The target is an isochorismatase family protein from Streptococcus mutans.

Target sequence, possibly a single domain: MSKALIVIDIQEGLINLEPYARGQFIENTQKVIQHFRQHQDEVIFFRHSEGEGLLATETANWQIYHELQPYPEEKIVNKFYNSIFKETGLKEYLDSKGIDKLTLLECRQNFVLMFLQKWLLNMAISLS

Starting nanobody, numbered sequentially along its chain: EVQLVESGGGLVQAGGSLRLSCVASGITSGLDAMAWYRQPPGNERDWVATIYKDRLFYADSVKGRFTVSRDNAKNTLYLQMNSLEPEDTATYYCWDFYRGIWGQGTLVTVSS

The structures and binding effects described here all come from computation, and none has been measured.

The first variant combines Tyr52Ser and Phe57Leu in the binder's CDR2, and is predicted to weaken binding greatly. In the starting design, Tyr52 lies against target Leu17 and Leu54, and Phe57 against target Leu17 and Glu18. The variant has no reliable pose, perhaps because the smaller side chains leave these leucines poorly covered. The starting design remains the parent, on which further changes are made.

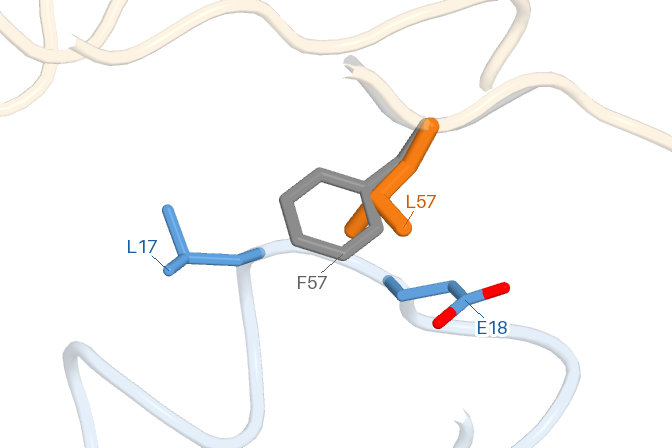
Phe57Leu on the parent's pose near target Leu17 and Glu18, with the old side chain gray, the new one orange and target residues blue. In every panel, a dashed line is a polar contact in that particular model; the discussion ignores those that don't recur across predictions.

With Asp32Glu in CDR1 and Phe57Met in CDR2, the modelled interface improves. Asp32 had no stable contact, whereas the longer glutamate hydrogen-bonds to the backbone of target Leu54, despite approaching the like charge of target Glu50. Flexible, nonpolar methionine preserves the packing on target Leu17 and Glu18. Binder Tyr52 also gains target Leu14, while binder Tyr98 loses target Leu54. Either change could be responsible, and both pass into the new parent.

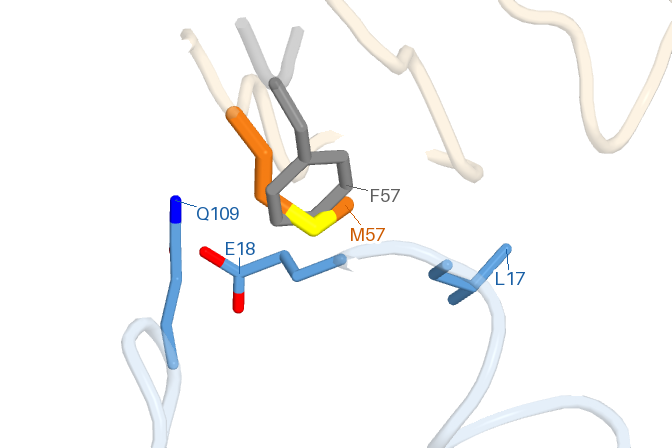
Phe57Met with target Leu17, Glu18 and Gln109.

Met57Asn, paired with Phe97Tyr in CDR3, sends computed binding sharply down. Both original side chains touch target Leu17, and the backbone of Phe97 hydrogen-bonds to target Asn61. No dependable pose emerges. Adding polar groups around a leucine may be costly, since it cannot replace the hydrogen bonds they make with water.

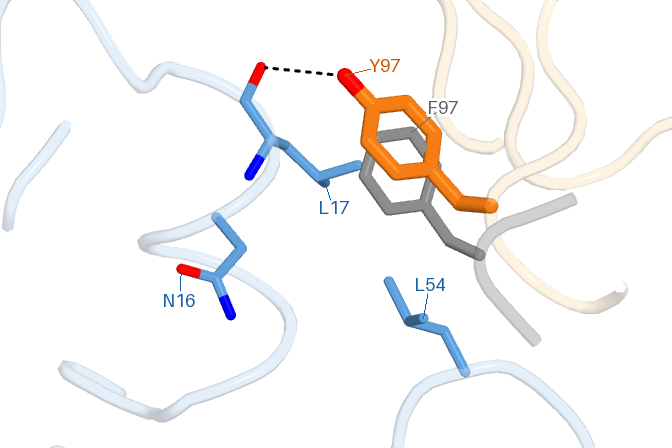
Phe97Tyr with target Asn16, Leu17 and Leu54.

Tyr52Asn with Phe97Pro is expected to hurt badly. The changes remove the ring covering target Leu14, Leu17 and Leu54, along with another ring on Leu17. Proline also constrains the backbone and lacks an amide hydrogen, which could disturb the bond to target Asn61. The variant cannot be placed with confidence.

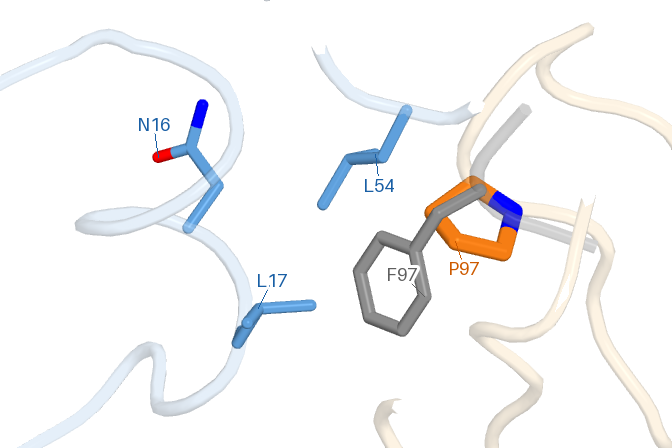
Phe97Pro on the parent's pose, with target Asn16, Leu17 and Leu54.

The modelled interface deteriorates when Leu56Trp in CDR2 accompanies Phe97Tyr. The backbone of Leu56 hydrogen-bonds to target Gln109, but the bulky tryptophan holds no lasting contact. Tyr97 still packs against target Leu17 and adds a hydrogen bond to its backbone, while losing the bond to target Asn61. The new bond apparently does not repay these losses.

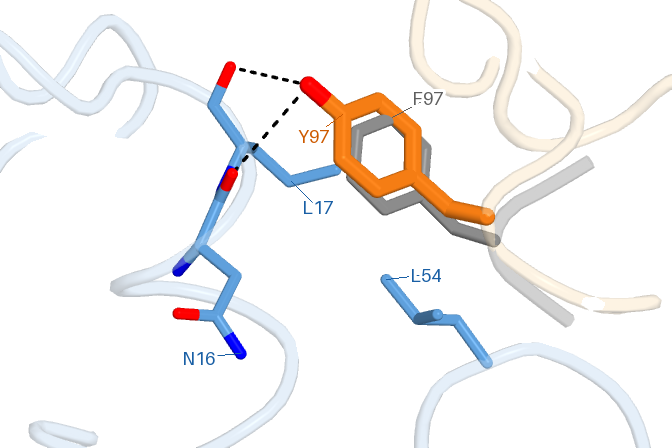
Phe97Tyr with target Asn16, Leu17 and Leu54.

Thr50Val in CDR2 and Tyr98Asp in CDR3 are predicted to weaken binding severely. Thr50 both packs against target Leu17 and hydrogen-bonds to its backbone, and valine copies its shape without the hydroxyl. Aspartate replaces a ring resting on target Gly53 with a negative charge, near a loop bearing target Glu50 and Glu52. With no trustworthy pose, a lost bond and repulsion are only possible explanations.

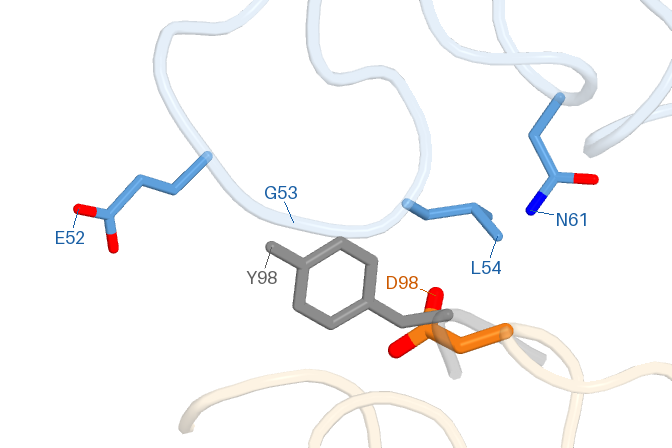
Tyr98Asp with target Glu52, Gly53, Leu54 and Asn61.

Computed binding goes down with Thr50Asn and Tyr98Lys. Asparagine keeps the hydrogen bond to the backbone of target Leu17 but gives up the packing, while lysine touches both target Gly53 and Leu54. Binder Met57 also loses target Leu17, and framework Trp47 loses target Glu18. This suggests that the hydrogen bond alone cannot preserve the fit around Leu17.

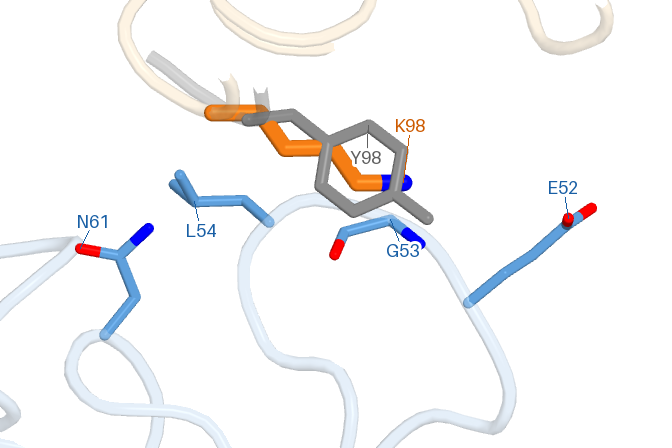
Tyr98Lys with target Glu52, Gly53, Leu54 and Asn61.

Under Thr50Asp and Leu56Asn, the modelled interface deteriorates markedly. Aspartate puts a charge where threonine met target Leu17, and asparagine could alter the backbone that bonds to target Gln109. Burying a carboxylate against leucine is a plausible penalty, although no convincing pose is available to show it.

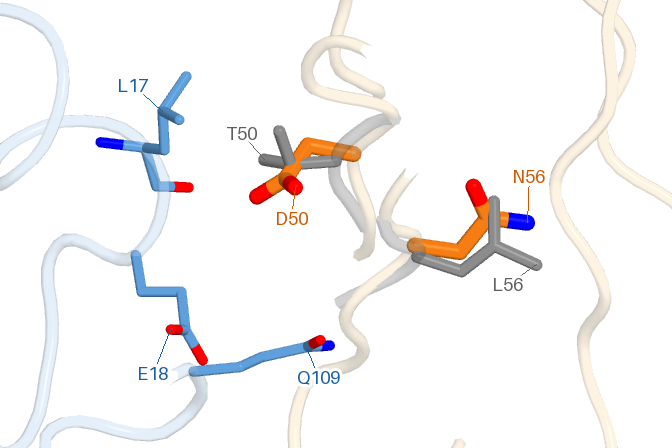
Thr50Asp and Leu56Asn on the parent's pose, with target Leu17, Glu18 and Gln109.

Tyr52Asp together with Tyr98Glu is expected to hurt greatly. Acids replace the rings that covered target Leu14, Leu17, Leu54 and Gly53, and the variant finds no settled position. Lost nonpolar contact and repulsion from the target's nearby glutamates may both contribute.

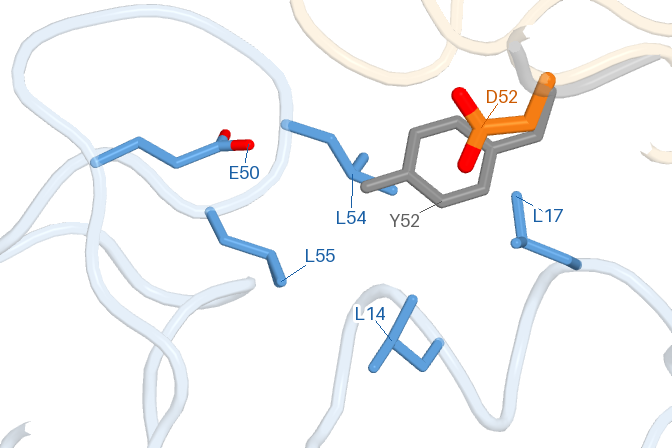
Tyr52Asp on the parent's pose, with target Leu14, Leu17, Glu50, Leu54 and Leu55.

The CDR3 pair Phe97Trp and Tyr98Asn is predicted to weaken binding. Tryptophan retains target Leu17 and reaches target Asn16, but the backbone bond to target Asn61 disappears. Asn98 touches target Leu54 instead of Gly53. The larger ring may shift the loop enough to cost more than it adds.

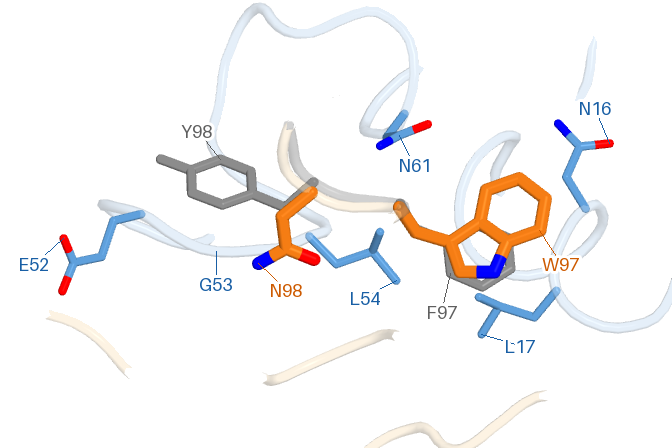
Phe97Trp and Tyr98Asn with target Asn16, Leu17, Glu52, Gly53, Leu54 and Asn61.

For Arg55Asn in CDR2 with Tyr98Phe, computed binding goes down steeply. Arg55 only grazes target Leu14, Leu17 and Gln109, and asparagine makes no persistent contact. Phenylalanine rests on target Gly53 as tyrosine did. These small differences do not explain so large a drop.

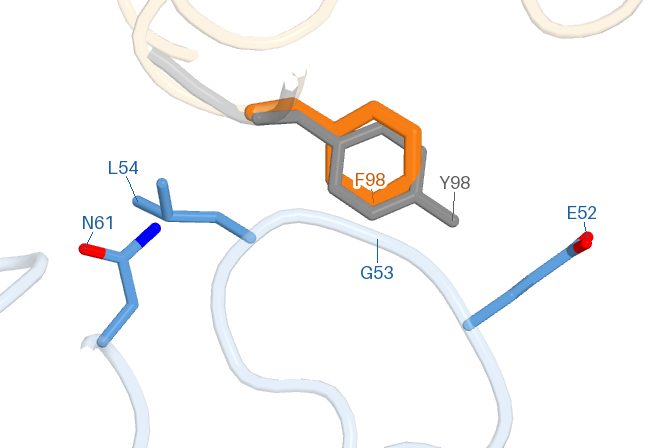
Tyr98Phe with target Glu52, Gly53, Leu54 and Asn61.

Combining Phe97Leu with Tyr98Phe is expected to hurt considerably. Both positions stay hydrophobic, yet no reliable pose survives. Leucine may fit target Leu17 less well than a flat ring does, but Tyr98Phe, shared with the previous variant, could also be responsible.

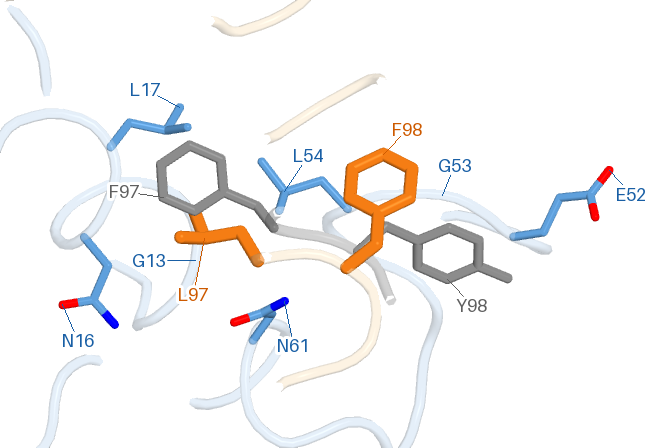
Phe97Leu and Tyr98Phe with target Gly13, Asn16, Leu17, Glu52, Gly53, Leu54 and Asn61.

The modelled interface deteriorates sharply with Glu32Phe and Phe97Trp. Phenylalanine removes the like charge near target Glu50, but its side chain cannot hydrogen-bond to the backbone of target Leu54. Tryptophan again enlarges the ring beside target Leu17. The pose is uncertain, and any electrostatic relief seems outweighed by lost bonding or added bulk.

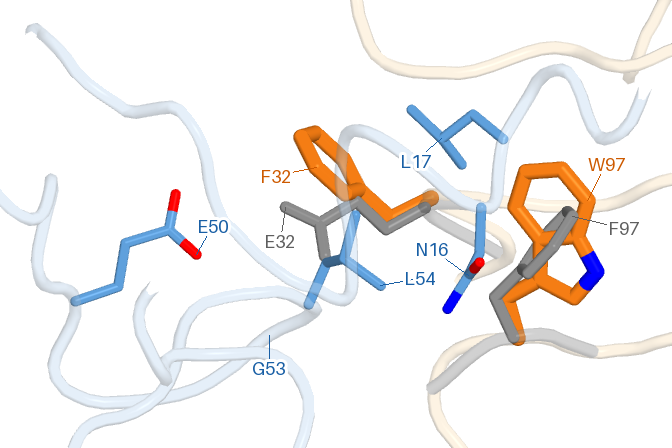
Phe97Trp and Glu32Phe on the parent's pose, with target Asn16, Leu17, Glu50, Gly53 and Leu54.

Tyr52Phe and Met57Arg are predicted to weaken binding substantially. The first removes only a hydroxyl from the ring among the target's leucines, while the second puts a charge beside target Leu17 and Glu18. Arginine might have paired with that glutamate, but no credible pose results. The cost could lie in burying the charge or in losing the hydroxyl.

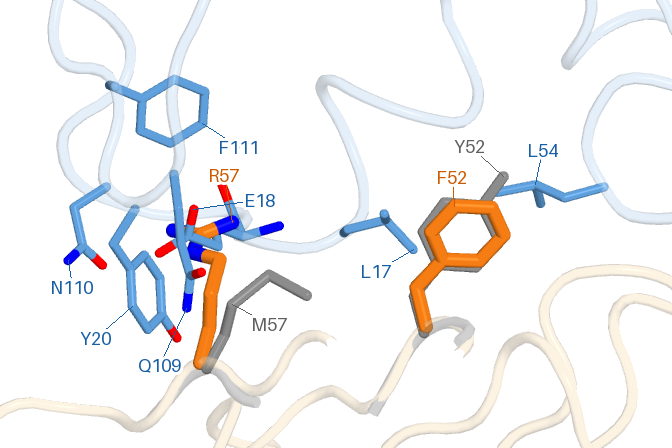
Tyr52Phe and Met57Arg on the parent's pose, with target Leu17, Glu18, Tyr20, Leu54, Gln109, Asn110 and Phe111.

With Tyr98Val and Gly100Lys, both in CDR3, computed binding goes up. Compact valine packs against target Gly53 and Leu54, where tyrosine touched only Gly53. Lysine brushes target Asn61, whereas glycine had no regular contact. Valine may fit this loop better, and added positive charge may suit its acidic surroundings. Reaching Leu54 is not sufficient, since the Lys98 and Asn98 variants did so too. Both changes are carried forward, and this variant becomes the parent.

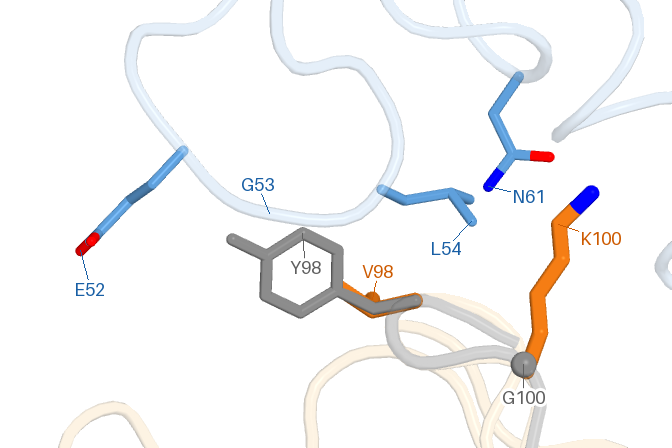
Tyr98Val and Gly100Lys with target Glu52, Gly53, Leu54 and Asn61.

Tyr52Arg with Val98Leu is expected to hurt severely. Arginine brings charge among target Leu14, Leu17 and Leu54, while leucine enlarges the side chain against target Gly53 and Leu54. No secure pose is found, as with the earlier replacements of Tyr52, so the result says little about Leu98 itself.

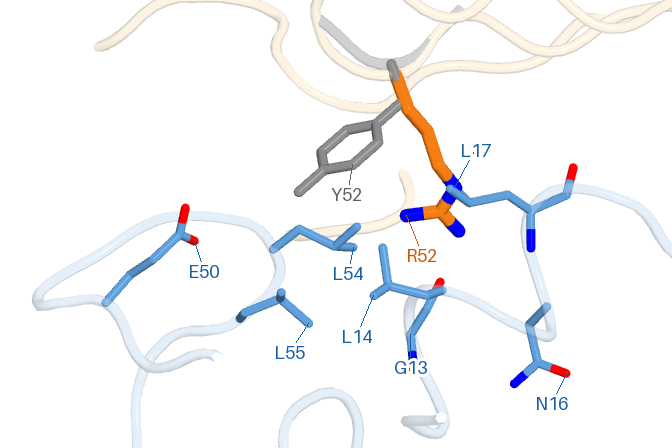
Tyr52Arg on the parent's pose, with target Gly13, Leu14, Asn16, Leu17, Glu50, Leu54 and Leu55.

When Thr50Val is joined by Lys53Ser in CDR2, the modelled interface deteriorates. Valine loses the hydrogen bond to the backbone of target Leu17 and now only skims that residue. Serine gives up the salt bridge between Lys53 and target Glu50, and binder Trp47 again loses target Glu18. Either lost polar contact could account for the decline.

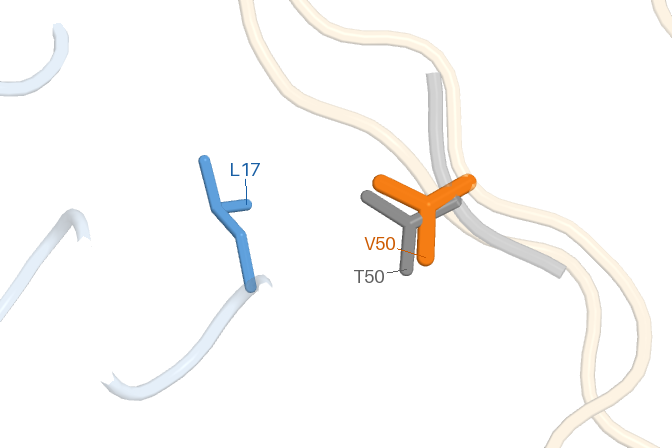
Thr50Val with target Leu17.

Computed binding goes far down with Tyr52Val and Arg55Lys. Lysine preserves the charge at a position that lightly touches target Leu17 and Gln109. Valine is hydrophobic, but probably too short to span target Leu14, Leu17 and Leu54 as tyrosine does. The variant has no well-defined pose, and the parent is retained.

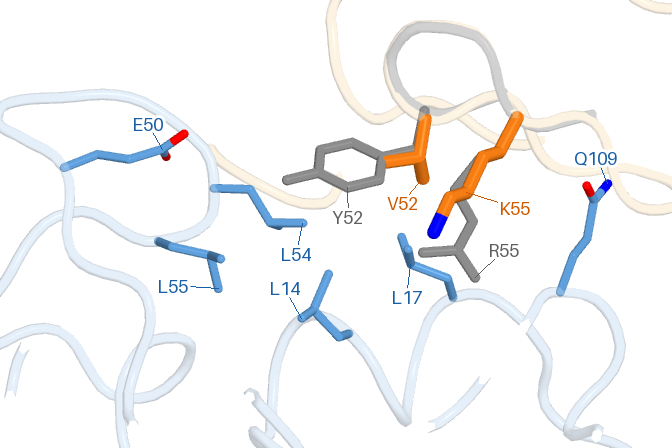
Tyr52Val and Arg55Lys on the parent's pose, with target Leu14, Leu17, Glu50, Leu54, Leu55 and Gln109.

The best design overall carries Asp32Glu, Phe57Met, Tyr98Val and Gly100Lys. It is predicted to bind much more strongly than the starting nanobody, with moderate confidence in the modelled interface.

Its sequence is: EVQLVESGGGLVQAGGSLRLSCVASGITSGLEAMAWYRQPPGNERDWVATIYKDRLMYADSVKGRFTVSRDNAKNTLYLQMNSLEPEDTATYYCWDFVRKIWGQGTLVTVSS

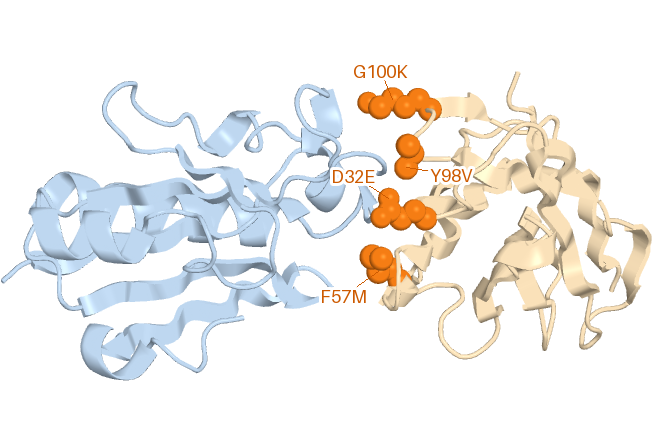
The whole final complex, with the target pale blue, the binder pale orange and side chains that differ from the start as orange spheres.

The predictions favor a binder that closely covers the target's Leu14, Leu17 and Leu54. Binder Tyr52 spans this patch, and every variant replacing it loses a confident pose. Around target Leu17, the preferred residues are threonine at binder position 50, which both packs and hydrogen-bonds, flexible methionine at 57 and phenylalanine at 97. Compact Val98 and Ala33 meet target Leu54, with Lys100 at the edge of the site.

The favored design also keeps polar links from binder Glu32 to the backbone of target Leu54, from binder Lys53 to target Glu50, and from the binder backbone at 56 and 97 to target Gln109 and Asn61. In the framework, Trp47 covers target Glu18, Pro19 and Tyr20, and Asp46 hydrogen-bonds to that tyrosine, though neither was varied.

The predictions disfavor charged or small polar replacements against the leucines, acids at binder position 98, and added bulk that accompanies the loss of backbone hydrogen bonds. Because the changes were all made in pairs, these preferences for individual positions remain inferences.